The binder covered a mostly helical face of a DUF2383 domain-containing protein from Dictyostelium, where a hydrophobic patch lay beside acidic side chains and the N-terminal loop. The starting binder was a minibinder of two helices.

Target sequence: MLSSMVGSQKEFSNSLRELLELDYDAVEAYKTSIDRIRDPESKEMITGFMRDHENHIKELTDIFKKHNMDCPQGPTSKQWLTKGKVVLSNIIGDDGILSAMHSNEEETTKAYETLVNREDIWEDSEDFLRRGLEDEKRHKTGIEERRKVLKEKH

Starting binder: SKEDLDKLIALVVKLMREIREEIRELEDSGDDSEEVQKEIRRLERGYRFLYYFLEDLRETRNQ

Structure prediction before any mutation:
């Protein structure tokens, strides 16, 4: 059951806070993964995806500032972050690393989609959320395509 | 290798189990504070990440 899915909070603002946490988490995951990727095209691709998530963080932070509201300043639970790094450290091969990044993008895609479709969406966040959703879909597709290329080489 | 993949699958299953136990401990603690509820939601998000990752690992293993 996904009752804690990002976008399911009663207040739009709290769902948006959880979305910001996801973007922070994505940056941490990509930072850990980039050093381990050997394929230059995959490394360049995911570096670009990390920068997209960094831009999302900036835009989300600015939206909260315009609303005079506090927002997360970093990634999720320390306990989870530690376990996530253990998982990433134990992945061998570019395909496995890309698989982990794809799983992360599944979560962020669903979160952006849920928020952009909320009836109580903040008007000044709608354009950002639509662009962010397109970013997440592009990330997923790019990873899927790169994994196919790497699988065919082996 | 298939052996390396099996080791990773086992690690992910183990960590998912650990996350469930941590959630259970928080739920059983008697602490209903907003901070505990936020932590549970954060741990559940981590569990979901591992769930999707495990699905993909198993698909890869069966190829």
């Amino acid at each position: 059951m996904l009752s804690s899915m990002v976008g399911s909070q009663k207040e739009f603002s709290n769902s948006l806070r959880e979305l910001l946490e996801l973007d922070y988490d994505a940056v941490e995951a990509y930072k850990t993964s980039i050093d381990r990727i050997r394929d230059p095209e995959s490394k360049e691709m995911i570096t670009g995806f990390m920068r997209d998530h960094e831009n999302h963080i900036k835009e989300l932070t600015d939206i909260f500032k315009k609303h005079n509201m506090d927002c997360p300043q970093g990634p999720t639970s320390k306990q989870w972050l530690t376990k996530g790094k253990v998982v990433l450290s134990n992945i061998i091969g570019d395909d496995g690393i890309l698989s982990a990044m794809h799983s992360n993008e599944e979560e962020t895609t669903k979160a952006y989609e849920t928020l952009v479709n909320r009836e109580d969406i903040w008007e000044d966040s709608e354009d950002f959320l639509r662009r962010g959703l397109e970013d997440e879909k592009r990330h997923k597709t790019g990873i899927e395509e790169r994994r196919k290329v790497l699988k065919e080489k082996h | 290798s298939k052996e390396d993949l099996d080791k990773l699958i086992a690690l992910v299953v183990k960590l998912m189990r650990e996350i469930r136990e941590e959630i259970r401990e928080l739920e059983d603690s008697g602490d209903d504070s907003e901070e505990v509820q936020k932590e549970i939601r954060r741990l559940e998000r981590g569990y979901r990440f591992l769930y999707y990752f495990l699905e993909d690992l198993r698909e890869t293993r069966n190829q």

All structures were computed, and the effect of each substitution was judged from those predictions, with nothing measured. Each variant was compared with its parent, the best design up to that point.

R41N changed a helix 2 arginine that lay against target S4 and Q9 and formed a salt bridge with target E18. Once it was adopted, the binder was predicted to bind more loosely. N41 only grazed target Q9 and E18, probably because a short, neutral side chain lacked the reach and charge to hold the glutamate. The parent was kept.

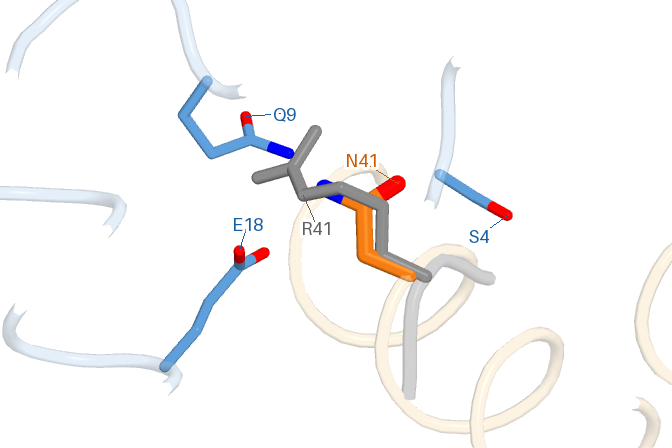
R41N near target S4, Q9 and E18, with the old side chain in gray, the new one in orange and target residues in blue. Each close-up shows one of several predicted models, with close polar atoms joined by dashes; some don't hold up in repeat predictions, and the text doesn't count them.

L15F/R41M/R48E altered both helices. Binder L15 had rested on target K83, R41 had paired with target E18, and R48 had touched target M5, hydrogen-bonded to S4 and formed a salt bridge with E107. The predicted verdict on binding was much worse. No reliable pose emerged, so no new contacts could be read. Removing two positive charges and placing a negative one near target E107 was a plausible cause, though the bulkier F15 could not be excluded.

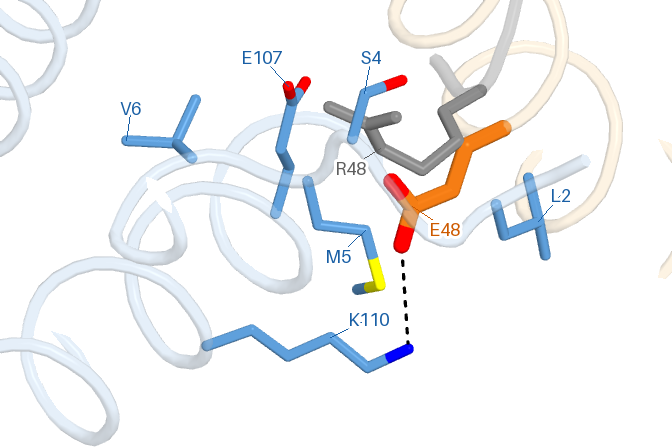
R48E with target S4, M5, E107 and K110.

D4E lengthened an acidic residue near the start of helix 1 that touched target I92. For this variant, the predicted strength of binding persisted. E4 made the same contact, which suggested that the extra methylene mattered little at this edge. The substitution was not carried forward.

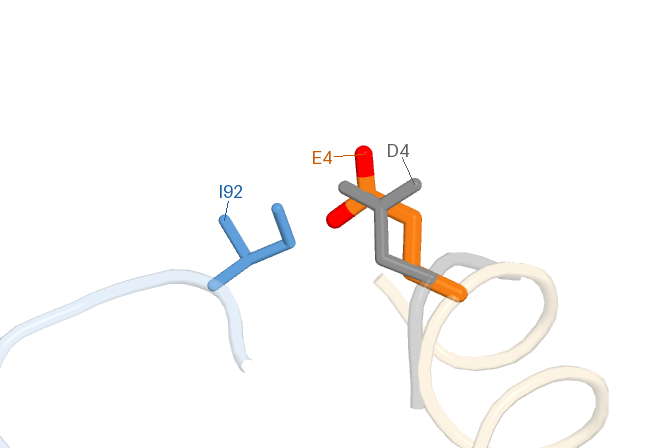
D4E beside target I92.

E22M/E39D/L43I replaced binder E22, which had a salt bridge with target K83, E39, which hydrogen-bonded to target S77, and L43, which skimmed target S77 and Q79. The mutant was expected to bind less avidly than the parent. M22 lay against K83 without a charge to pair with it, D39 had no stable contact, and I43 just brushed target W80. Binder F49 also lost its packing on W80. The missing polar contacts may have contributed, but no substitution was isolated.

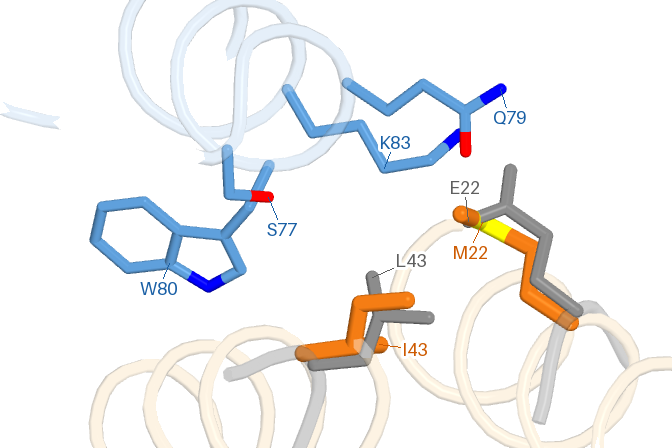
E22M and L43I with target S77, Q79, W80 and K83.

L15V shortened the helix 1 leucine that rested on target K83. Predicted binding got better. V15 touched both K83 and V87 of the target, and binder L50 also reached V87, although binder E22 lost its salt bridge with K83. The smaller side chain probably let the helices settle more snugly on the hydrophobic patch. This variant became the parent.

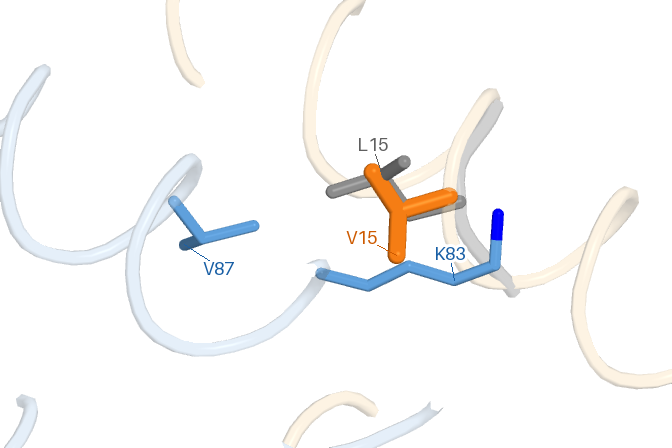
L15V with target K83 and V87.

E18Q removed the charge from a helix 1 glutamate that formed a salt bridge with target K83. With it in place, the binder was predicted to bind about as before. Q18 still lay against the lysine, so a neutral side chain of similar shape seemed sufficient. The parent kept its glutamate.

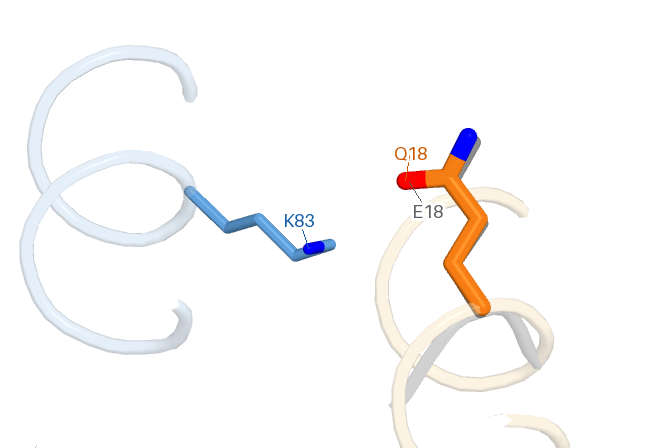
Binder substitution E18Q beside target K83.

R42M replaced a helix 2 arginine that formed a salt bridge with target E21 and lay along target T76 and S77. The computed verdict was weaker binding. M42 touched the same residues but could offer E21 neither a charge nor a hydrogen bond, which was the likely cost. New salt bridges from binder K38 to target E21 and binder R45 to target D25 evidently did not compensate.

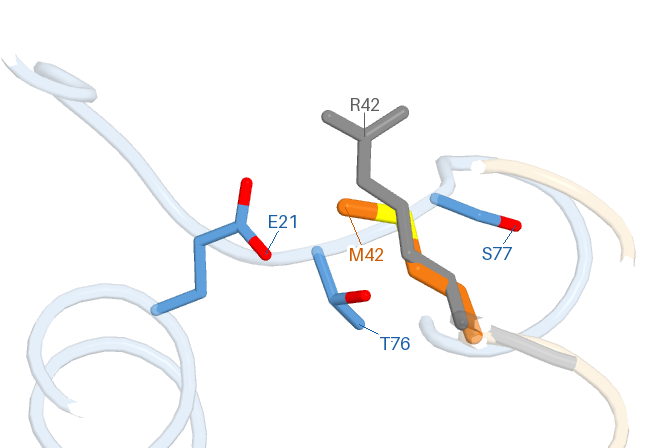
R42M with target E21, T76 and S77.

E18Q/R41H/R48Y changed the binder's salt-bridge partners for target K83, E18 and E107, respectively; both arginines had also contacted target S4. The predicted strength of binding shrank sharply. Q18 stayed on K83, H41 hardly reached target Q9 and E18, and Y48 lay against target L2 instead. Binder E44 lost its hydrogen bond to S4 as well. Since E18Q alone had been tolerated, the arginine replacements were the likely cause, in unknown shares.

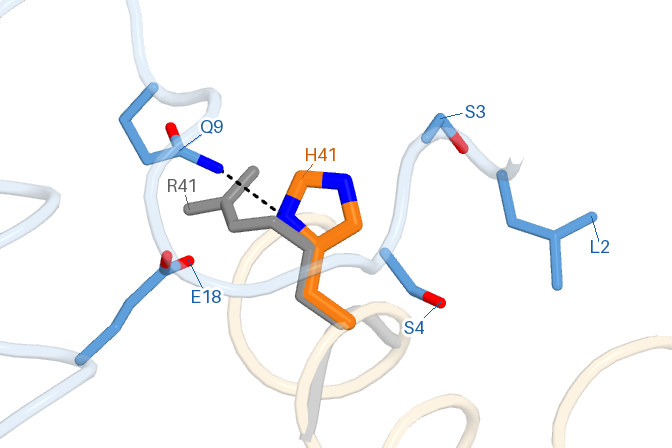
R41H with target S4, Q9 and E18.

Y52R replaced a helix 2 tyrosine that rested on target S103 and hydrogen-bonded to target K110. The mutant was expected to bind more avidly than the parent. R52 touched target S103 and E106 and formed a salt bridge with E107. Pairing with this acidic stretch apparently outweighed the nearby positive charge of K110. This variant became the parent.

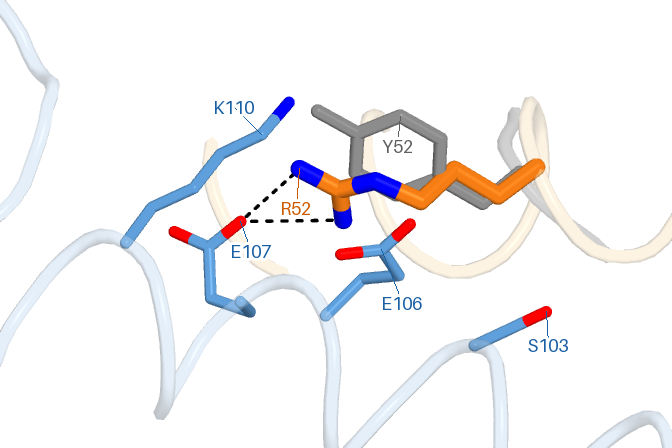
Y52R with target S103, E106, E107 and K110.

E18H put an imidazole in place of the binder glutamate paired with target K83. Predicted binding got much worse. H18 scarcely met K83, and binder L11 lost contact with target V87, while binder I19 gained contact with K83. Lost charge alone was an unlikely explanation, because glutamine had been tolerated. The shorter, stiffer ring may have fitted poorly, though the contacts did not account for so large a drop.

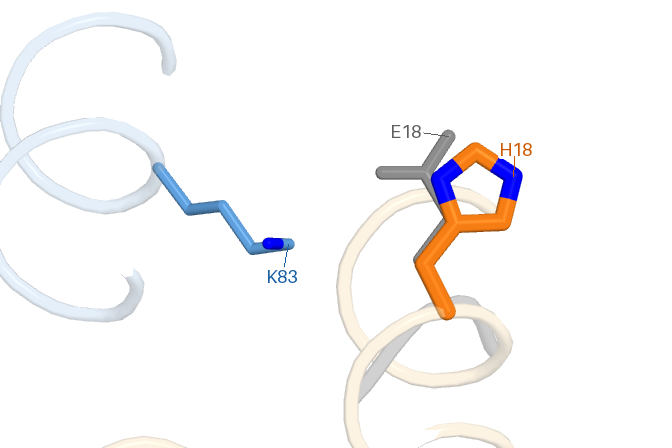
Binder substitution E18H beside target K83.

R42Y/R45H/D56N changed three charged residues of helix 2. Binder R42 had paired with target E21, R45 with target E18 and E21, and D56 with target R147, besides hydrogen-bonding to target S99. With these adopted, the binder was predicted to bind more loosely. Y42 hydrogen-bonded to E21 and still lay on target T76 and S77, but H45 only grazed target E107 and N56 only grazed target S103. The lost salt bridges at both ends of the helix probably mattered, though their separate costs were unknown.

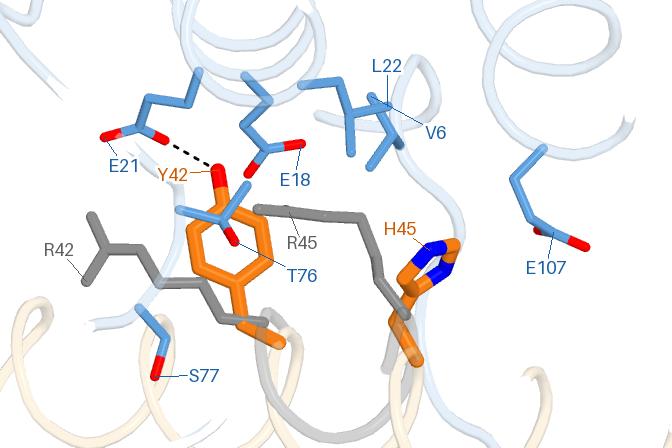
R42Y and R45H with target E18, E21, T76, S77 and E107.

R20A/E25A/F49I replaced two helix 1 residues with no lasting target contact, along with binder F49, which sat on target W80, A100, S103 and N104. The predicted verdict on binding was an improvement. Neither alanine engaged the target. I49 gave up A100, kept the other contacts, reached target E107 and made a backbone hydrogen bond to S103, while binder R52 gained hydrogen bonds to that serine too. The smaller residue may have let helix 2 approach more closely, but the helix-favoring alanines could also have helped. All three were carried into the new parent.

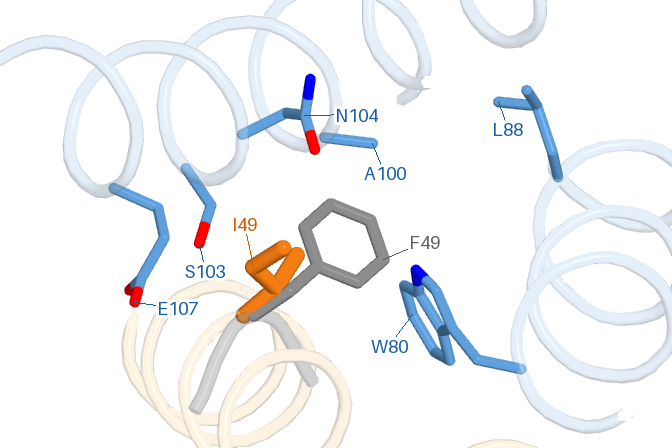
F49I with target W80, A100, S103, N104 and E107.

R42Q changed the arginine that paired with target E21, hydrogen-bonded to T76 and lay along S77. For this variant, the predicted strength of binding held roughly steady. Q42 hydrogen-bonded to E21 and the backbone of S77, and binder K38 formed a salt bridge with E21. Set beside methionine, this suggested that polar bonding mattered more here than charge itself. The parent was kept.

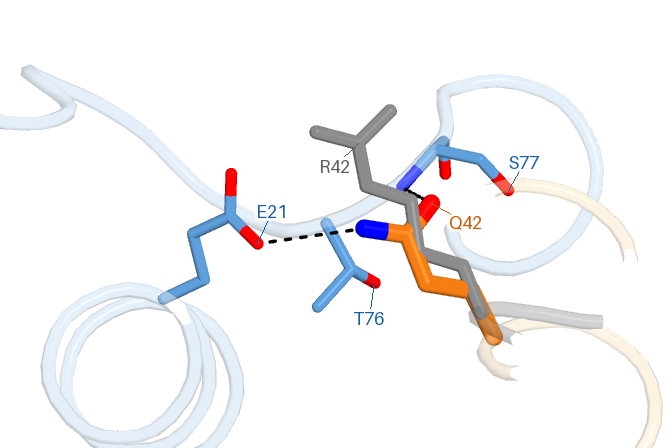
R42Q with target E21, T76 and S77.

R45K replaced a helix 2 arginine that touched target V6 and E107 and formed salt bridges with target E18 and E21. The mutant was expected to bind about as well as the parent. K45 lay against target L22, W80 and E107 and paired with target D25 instead. The surface seemed to offer a positive side chain alternative acidic partners. Arginine was retained.

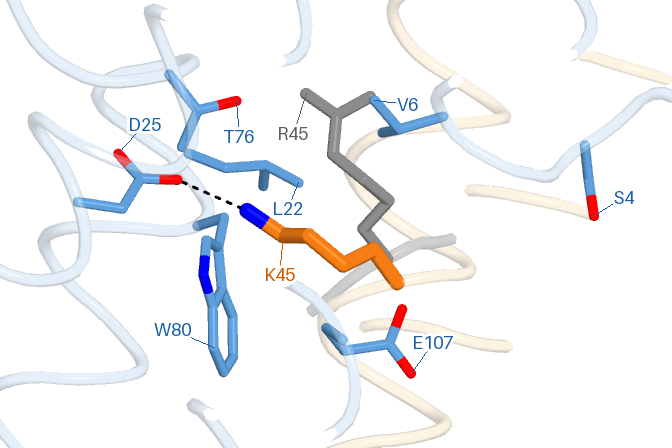
R45K with target V6, L22, D25, W80 and E107.

K38A/G46W/R52Y altered helix 2 at K38, which had no stable target contact, G46, which skimmed target W80, and R52, which engaged target S103, E106 and E107. Predicted binding stayed about where it was. A38 made no contact, W46 spread over target D25, Q79, W80 and G84, and Y52 hydrogen-bonded to target E107 and K110. Binder E39 and R42 lost their hydrogen bonds to target S77 and T76. The added packing may have offset those losses and the missing R52 salt bridge, but the effects were not separated and the parent was kept.

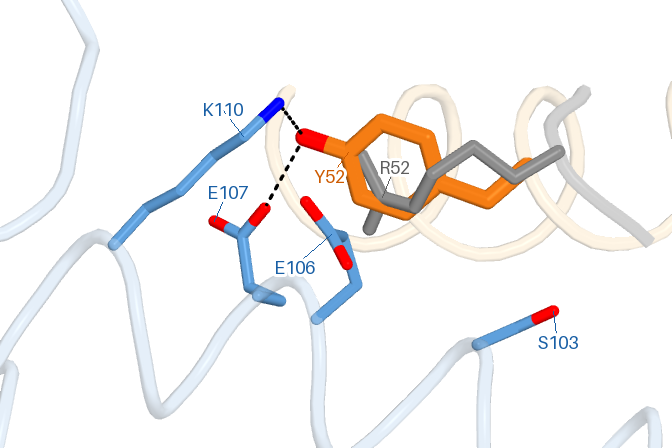
R52Y with target S103, E106, E107 and K110.

R41K changed the arginine that touched target S4 and paired with target E18. Once it was adopted, the binder was predicted to bind much as before. K41 preserved the salt bridge, although binder R45 lost its own with that glutamate. Unlike asparagine, lysine supplied both length and positive charge, which probably explained the tolerance. It was not carried forward.

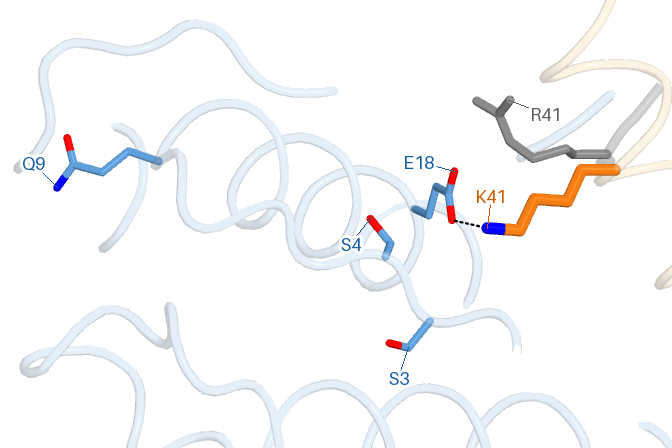
R41K with target S4, Q9 and E18.

The best design overall carried L15V, R20A, E25A, F49I and Y52R. It was predicted to bind far better than the starting binder, with a confidently modelled interface.

Final binder: SKEDLDKLIALVVKVMREIAEEIRALEDSGDDSEEVQKEIRRLERGYRILYRFLEDLRETRNQ

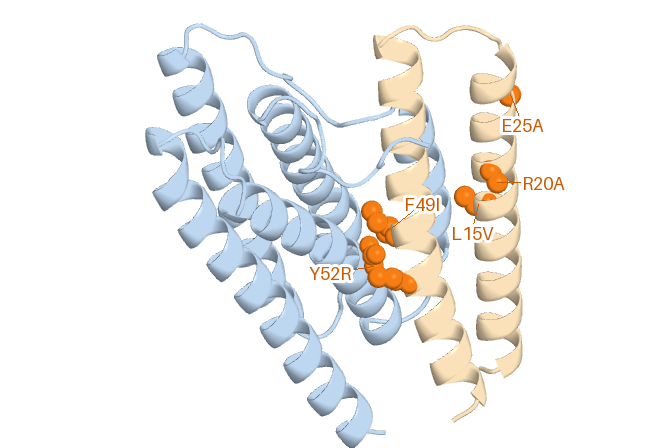
The final complex, with the target in pale blue, the binder in pale orange and side chains that differ from the start as orange spheres.

The predictions favored a hydrophobic center, with binder L8, L11, V15, I19, I49, L50 and F53 covering the target surface around W80, V86, V87, I91 and A100. Modest, branched side chains suited this center: valine at 15 and, with less direct evidence, isoleucine at 49.

Around it, the predictions favored long, positive or hydrogen-bonding side chains facing target E18, E21 and E107. That meant arginine or lysine at binder positions 41 and 45, arginine or glutamine at 42, and arginine at 48 and 52. Binder position 18 accepted glutamate or glutamine against target K83. Binder E39, E44 and D56 held polar contacts with target S77, S4 and R147, respectively, but were never tested alone.

The predictions argued against asparagine at binder position 41, methionine at 42 and histidine at 18. Replacing several salt-bridging residues with uncharged or oppositely charged ones was also disfavored, most strongly when R41 and R48 were lost together.